Mutational analysis of a minibinder against copper homeostasis protein CutF

The target was copper homeostasis protein CutF from Flavobacteriales.

Target sequence: MKKLFVLCAFTSILFTACEKKTESTPTTENKSSQKIDDSTSQSALDWDGTYEGVIPCADCEGIKTELTLNQDNTYTLTEEYIDKNLKVENQGNITWTDDGNSISLKTKDDEYKRYKVGENILFQLDLEGNEITGALAQNYQLKKK

Starting minibinder sequence: SDEAYYYFKYALEQMRIQLKPLRRLIKKAKKAGDKKKEKRLKKLYKSLLSKYLYTRRIFYYLFPQ

All structures and binding effects were computed rather than measured, and experiments might give different results.

Variant 1 carried the binder mutations p.Gln18Arg/p.Leu44Gln. Gln18, in helix 1, had hydrogen-bonded to target Asp59 and rested against target Tyr81, while Leu44, in helix 2, had grazed target Lys84. The pair was predicted to be strongly deleterious relative to the starting design, which remained the incumbent. No reliable binding mode emerged, and neither mutation could be singled out.

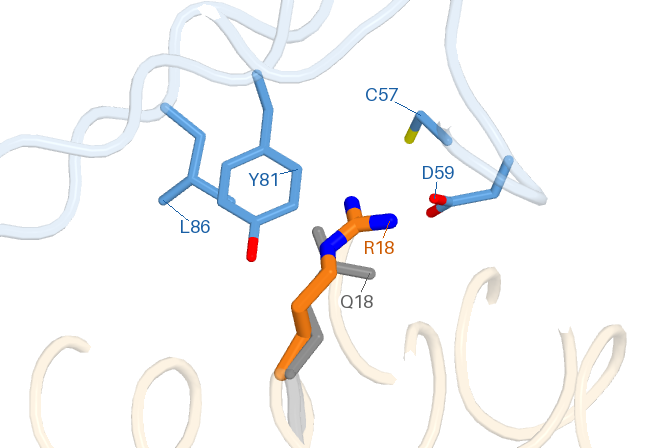
Binder p.Gln18Arg (old side chain gray, new orange) is shown with target Cys57, Asp59, Tyr81 and Leu86 (blue). In every panel, a dashed line is a polar contact in that particular model; the text counts only contacts that most of the models share.

Variant 2 isolated p.Leu44Gln, at the light contact with target Lys84. It too was predicted to be strongly deleterious. The binder could not be placed with confidence, so this polar replacement sufficed to account for the preceding loss.

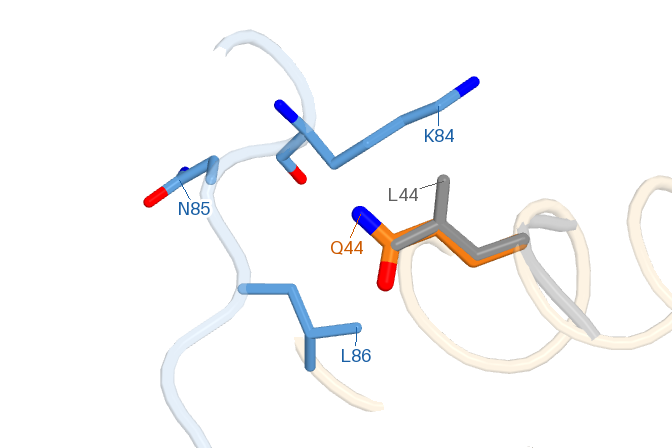
Binder p.Leu44Gln is shown with target Lys84, Asn85 and Leu86.

In variant 3, p.Leu44Ala shortened the same leucine beside target Lys84. The prediction was again strongly deleterious, with no dependable complex. So marginal a contact hardly explained this; the leucine's hydrophobic bulk may have supported the binder's own helices.

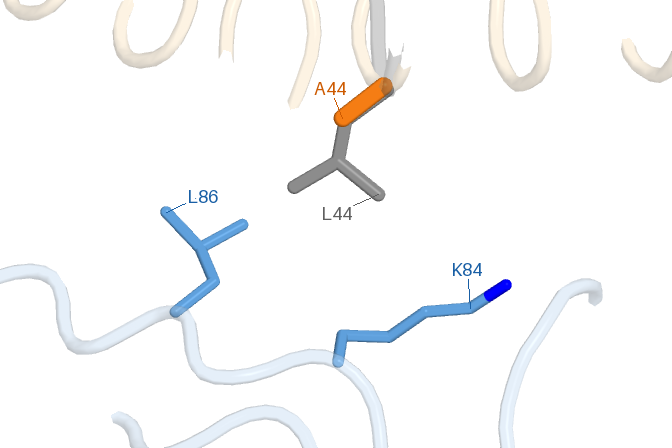
Binder p.Leu44Ala is shown with target Lys84 and Leu86.

Variant 4 introduced p.Arg40Thr in helix 2, where arginine had lain against target Asn85 and hydrogen-bonded to its backbone. A strongly deleterious effect was predicted. Threonine, probably too short to reach that loop, made no persistent target contact, although binder Tyr10 gained one with target Tyr140.

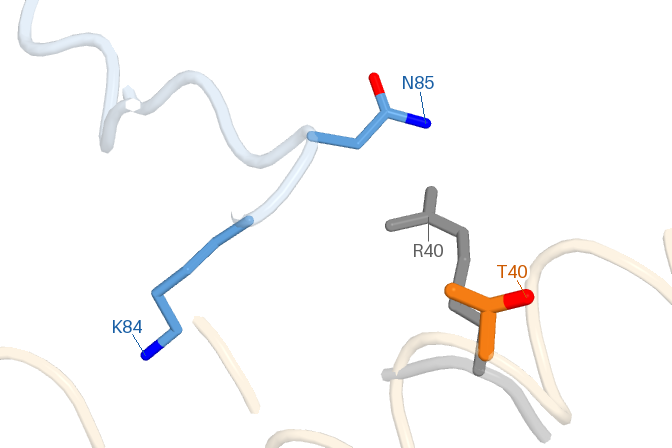
Binder p.Arg40Thr is shown with target Lys84 and Asn85.

Variant 5, p.Gln14Phe, replaced a helix 1 glutamine that had hydrogen-bonded to the target backbone at Pro56 and Ala58 and touched target Cys57 and Ile63. It was predicted to be neutral and was not retained. The binder shifted, setting Phe14 against target Ile132 and Tyr140. Binder Arg40 gained a backbone hydrogen bond to target Lys84, binder Leu44 settled against that lysine, and binder Ser47 replaced Gln18 in bonding to target Asp59. These gains and losses may have canceled out.

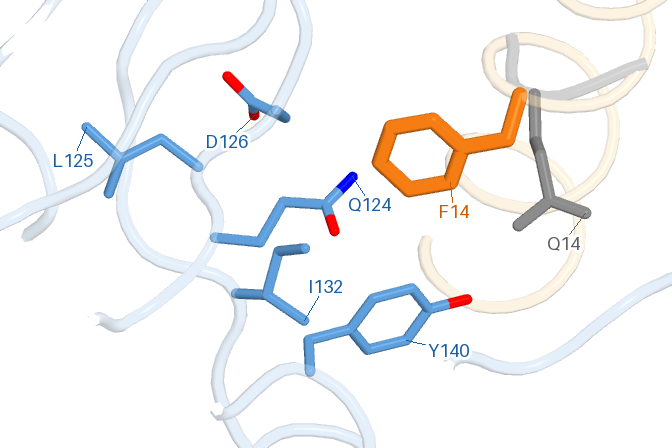
Binder p.Gln14Phe is shown with target Asp126, Ile132 and Tyr140.

In variant 6, p.Arg40Lys altered the side chain bonded to the backbone of target Asn85. It was predicted to be strongly deleterious and left the binder's placement uncertain. Positive charge alone seemed insufficient, perhaps because lysine lacks the reach and multiple hydrogen-bond donors of arginine's guanidinium group.

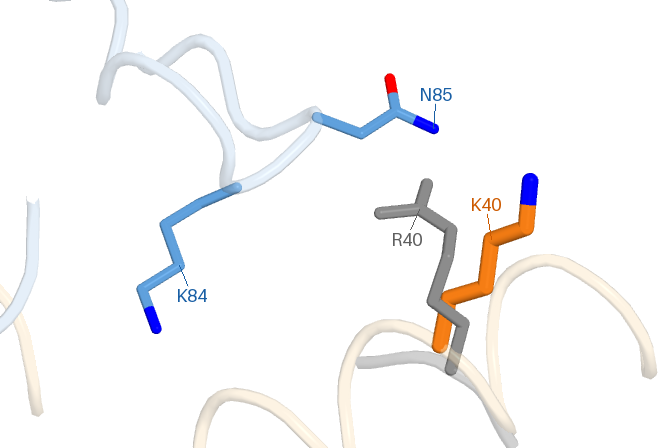
Binder p.Arg40Lys is shown with target Lys84 and Asn85.

Variant 7 carried p.Ile17Leu/p.Gln18Arg in helix 1. Ile17 had contacted target Glu111 and Leu127, and Gln18 had engaged target Asp59 and Tyr81. Predicted to be beneficial, this variant became the incumbent. Leu17 kept the same partners, whereas Arg18 formed a salt bridge with target Asp59 and lay along target Tyr81 and Leu86. Binder Lys51 lost its hydrogen bond to the backbone of target Ala58. A long cation plausibly suited this site, where an acid adjoins hydrophobic side chains, but the two mutations' contributions were not separated.

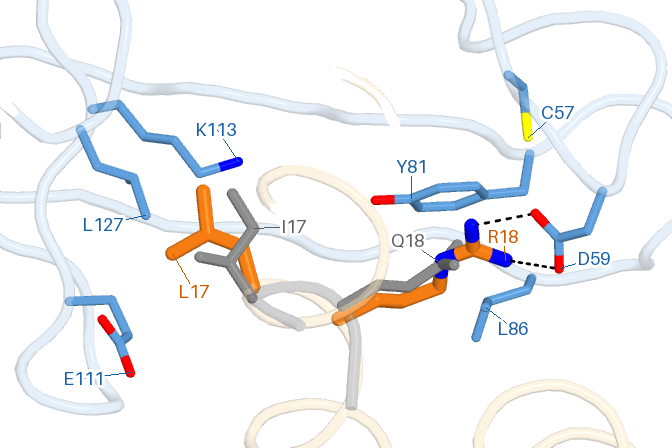
Binder p.Ile17Leu/p.Gln18Arg is shown with target Asp59, Tyr81, Leu86, Glu111 and Leu127.

Variant 8 added p.Tyr10Ile/p.Arg18Phe. Tyr10, in helix 1, had leaned on target Asp126 and Ile132 and hydrogen-bonded to the backbone of target Thr133, while Arg18 had paired with target Asp59. The combination was predicted to be strongly deleterious. No credible complex resulted; both replacements removed polar groups, and either could have been responsible.

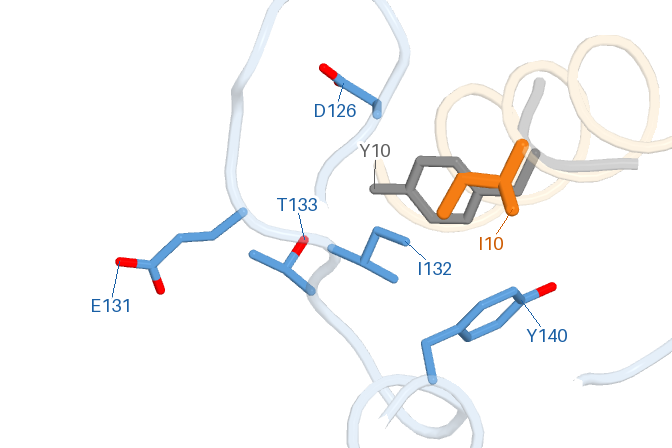
Binder p.Tyr10Ile is shown with target Asp126, Ile132 and Thr133.

Variant 9 applied p.Leu44Gln to the new incumbent, in which the leucine sat more fully against target Lys84. The predicted effect remained strongly deleterious. The binding mode was again unresolved, consistent with a continuing need for a bulky nonpolar residue.

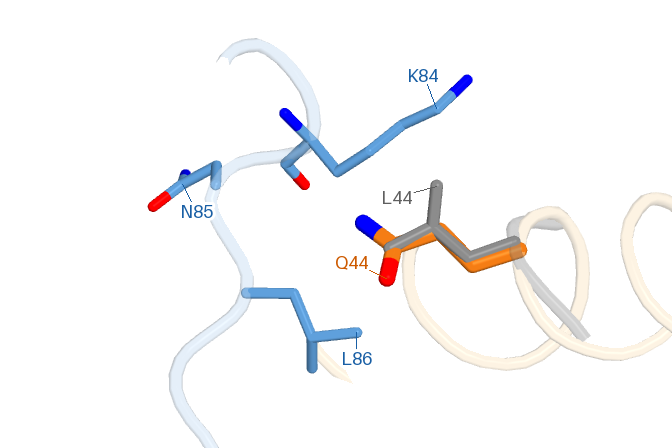
Binder p.Leu44Gln is shown with target Lys84, Asn85 and Leu86.

Variant 10 repeated p.Arg40Lys, at the arginine still bonded to the backbone of target Asn85. Here too it was predicted to be strongly deleterious. Lysine only brushed Asn85 and lacked the hydrogen bond, supporting a role for arginine's geometry.

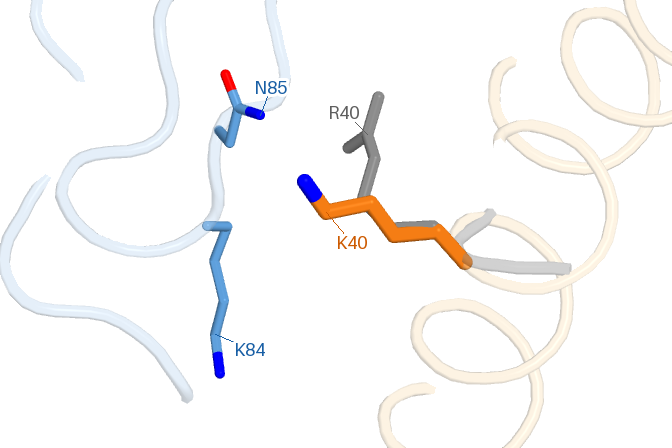
Binder p.Arg40Lys is shown with target Lys84 and Asn85.

Variant 11 carried p.Arg16Val/p.Leu41Val. Arg16, in helix 1, had formed a salt bridge with target Glu111, and Leu41, in helix 2, had lightly touched target Leu86. Together the mutations were predicted to be strongly deleterious, and no trustworthy arrangement was found. Loss of the ion pair or valine's low helix propensity might have contributed.

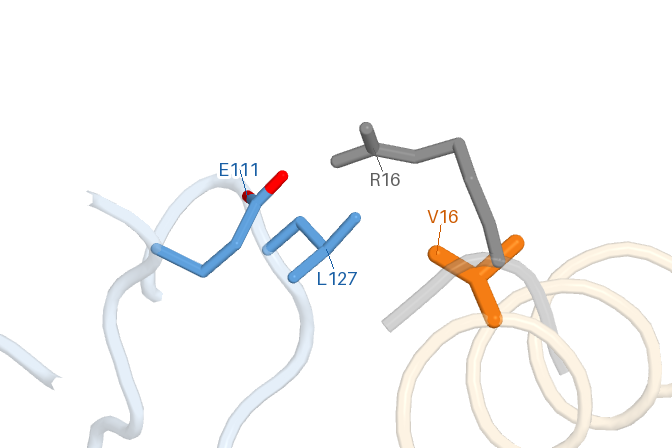
Binder p.Arg16Val is shown with target Glu111 and Leu127.

In variant 12, p.Lys9Arg exchanged the helix 1 lysine that had formed a salt bridge with target Asp126. The prediction was strongly deleterious, with no well-defined binding mode. Since the charge was preserved, the contacts offered no clear explanation.

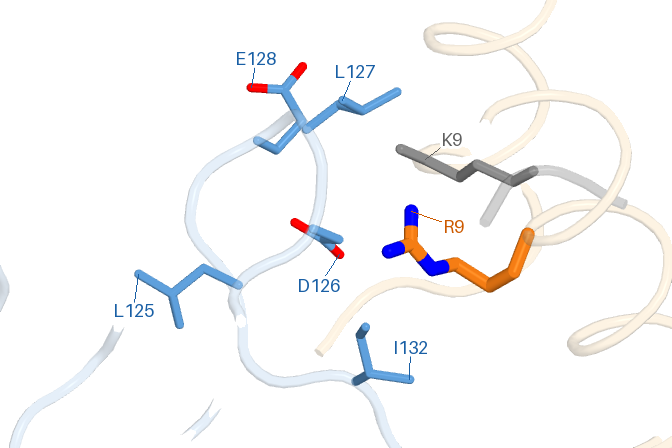
Binder p.Lys9Arg is shown with target Asp126, Leu127 and Glu128.

Variant 13, p.Leu44Arg, replaced the leucine resting on target Lys84. It was predicted to be strongly deleterious and could not be positioned reliably. Charge repulsion was possible, but loss of hydrophobic packing would better account for glutamine, alanine and arginine all faring poorly.

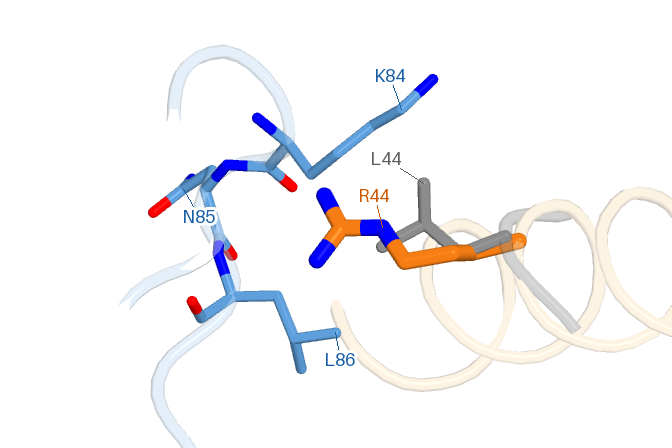
Binder p.Leu44Arg is shown with target Lys84, Asn85 and Leu86.

Variant 14 combined p.Pro21Tyr/p.Arg40Ser. Pro21, in helix 1, had contacted target Val88 and Asp109, and Arg40 had held target Asn85. A strongly deleterious outcome was predicted, without a convincing complex. Given the earlier replacements of Arg40, its loss may have sufficed, leaving the tyrosine's effect unknown.

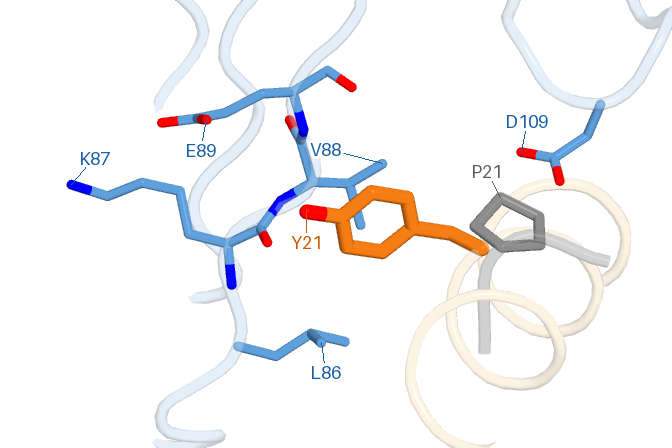
Binder p.Pro21Tyr is shown with target Leu86, Val88 and Asp109.

Variant 15 introduced p.Tyr6Glu early in helix 1, where tyrosine had only skimmed target Thr133. The mutation was predicted to be strongly deleterious and gave no reliable placement. That faint contact did not explain the result, although added negative charge might have been unfavorable near an acidic target.

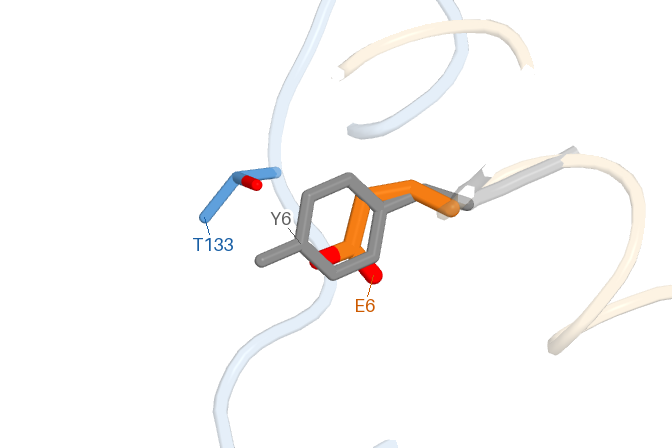
Binder p.Tyr6Glu is shown with target Thr133.

In variant 16, p.Glu13Arg reversed a charge in helix 1. The glutamate had sat near the like-charged target Asp126 while touching target Leu127 and hydrogen-bonding to its backbone. The reversal was predicted to be strongly deleterious, and the complex became uncertain. An arginine side chain cannot accept a hydrogen bond from a backbone amide, which probably mattered more than relieving repulsion.

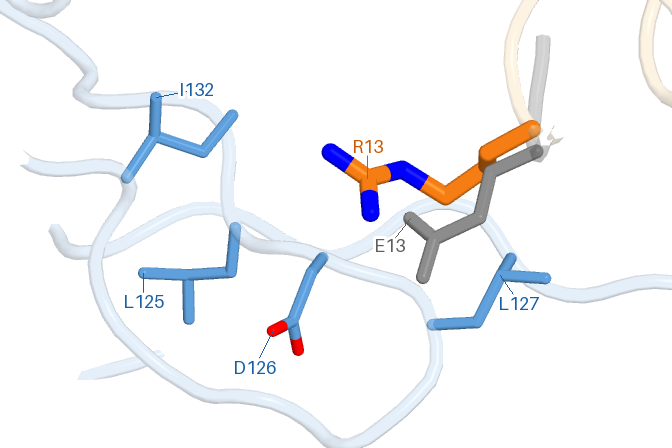
Binder p.Glu13Arg is shown with target Asp126 and Leu127.

Variant 17, p.Pro21Ala, replaced the proline lying against target Val88 and Asp109. It was predicted to be beneficial and was carried forward. Ala21 retained only the Val88 contact, but binder Lys20 gained a hydrogen bond to the backbone of target Asp109, and binder Lys9 a salt bridge with target Glu128. Restoring a backbone amide hydrogen may have regularized helix 1 and improved the placement of its side chains.

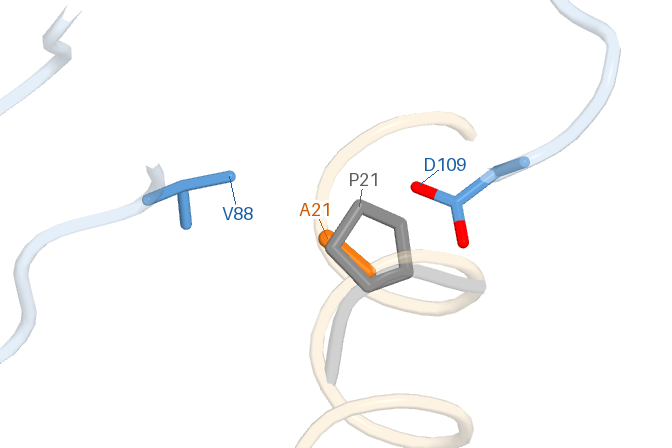
Binder p.Pro21Ala is shown with target Val88 and Asp109.

Variant 18 added p.Gln14Val. In this incumbent, the glutamine had hydrogen-bonded to the backbone of target Pro56 and touched target Ile63. Valine was predicted to be strongly deleterious and yielded no dependable pose. Short and branched, it presumably offered neither glutamine's hydrogen bond nor the alternative packing reached by phenylalanine.

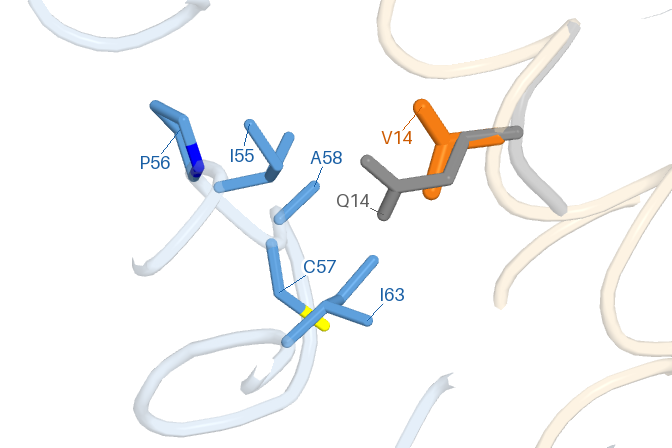
Binder p.Gln14Val is shown with target Pro56, Ala58 and Ile63.

Variant 19, p.Gln14Glu, changed the same glutamine beside target Pro56 and Ile63. The predicted effect was beneficial, and the mutation was kept. Glu14 stayed against Ile63 and exchanged the backbone hydrogen bond for one to target Tyr81. A carboxylate is a good acceptor for a tyrosine hydroxyl, which may have outweighed its proximity to the negatively charged target Asp59.

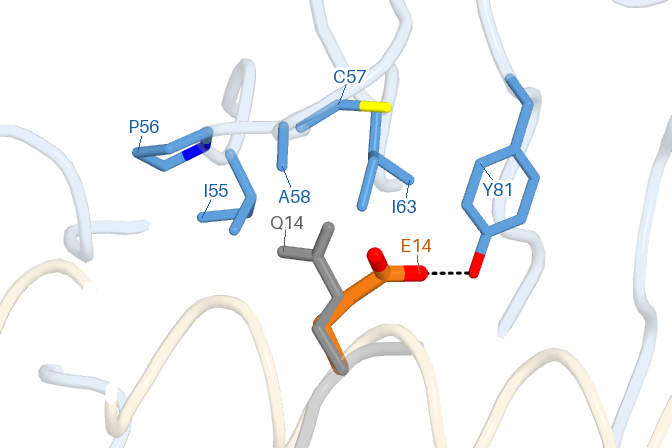
Binder p.Gln14Glu is shown with target Pro56, Ile63 and Tyr81.

The best design overall was variant 19, carrying p.Gln14Glu/p.Ile17Leu/p.Gln18Arg/p.Pro21Ala. Together these mutations were predicted to be strongly beneficial relative to the starting design, and the interface was modelled with confidence.

Final minibinder sequence: SDEAYYYFKYALEEMRLRLKALRRLIKKAKKAGDKKKEKRLKKLYKSLLSKYLYTRRIFYYLFPQ

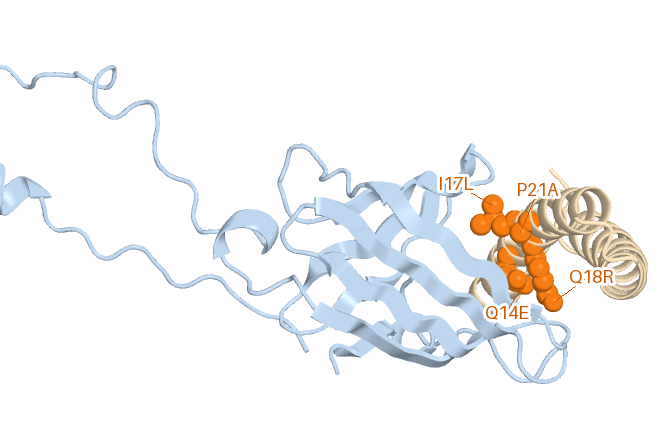
The final complex is shown with the target pale blue, the binder pale orange and the mutated side chains as orange spheres.

The predictions favored an interface carried mainly by binder helix 1, with basic side chains meeting the target's acids: Lys9 with Asp126, Arg16 and Lys20 with Glu111, Arg18 with Asp59, and Arg24 with Asp109. Nonpolar contacts lay among these, with binder Tyr7, Tyr10, Leu17 and Leu22 against target Leu136, Ile132, Leu127 and Leu86, respectively. Most of these positions were never varied alone, so their roles rested largely on the modelled contacts. Hydrogen-bond acceptors were favored at binder positions 13 and 14, where glutamates engaged the target's Leu127 backbone and Tyr81 despite nearby acids, and helix-forming alanine was preferred to proline at position 21.

On binder helix 2, the predictions favored arginine at position 40, reaching the backbone of target Asn85, and leucine at position 44 despite its limited target contact. They disfavored lysine or threonine at 40, small or polar residues at 44, valine at 14, arginine at 9 or 13, and glutamate at 6. Positive charge thus appeared useful against this acidic target only where the side chain's shape and hydrogen bonding also fitted the site.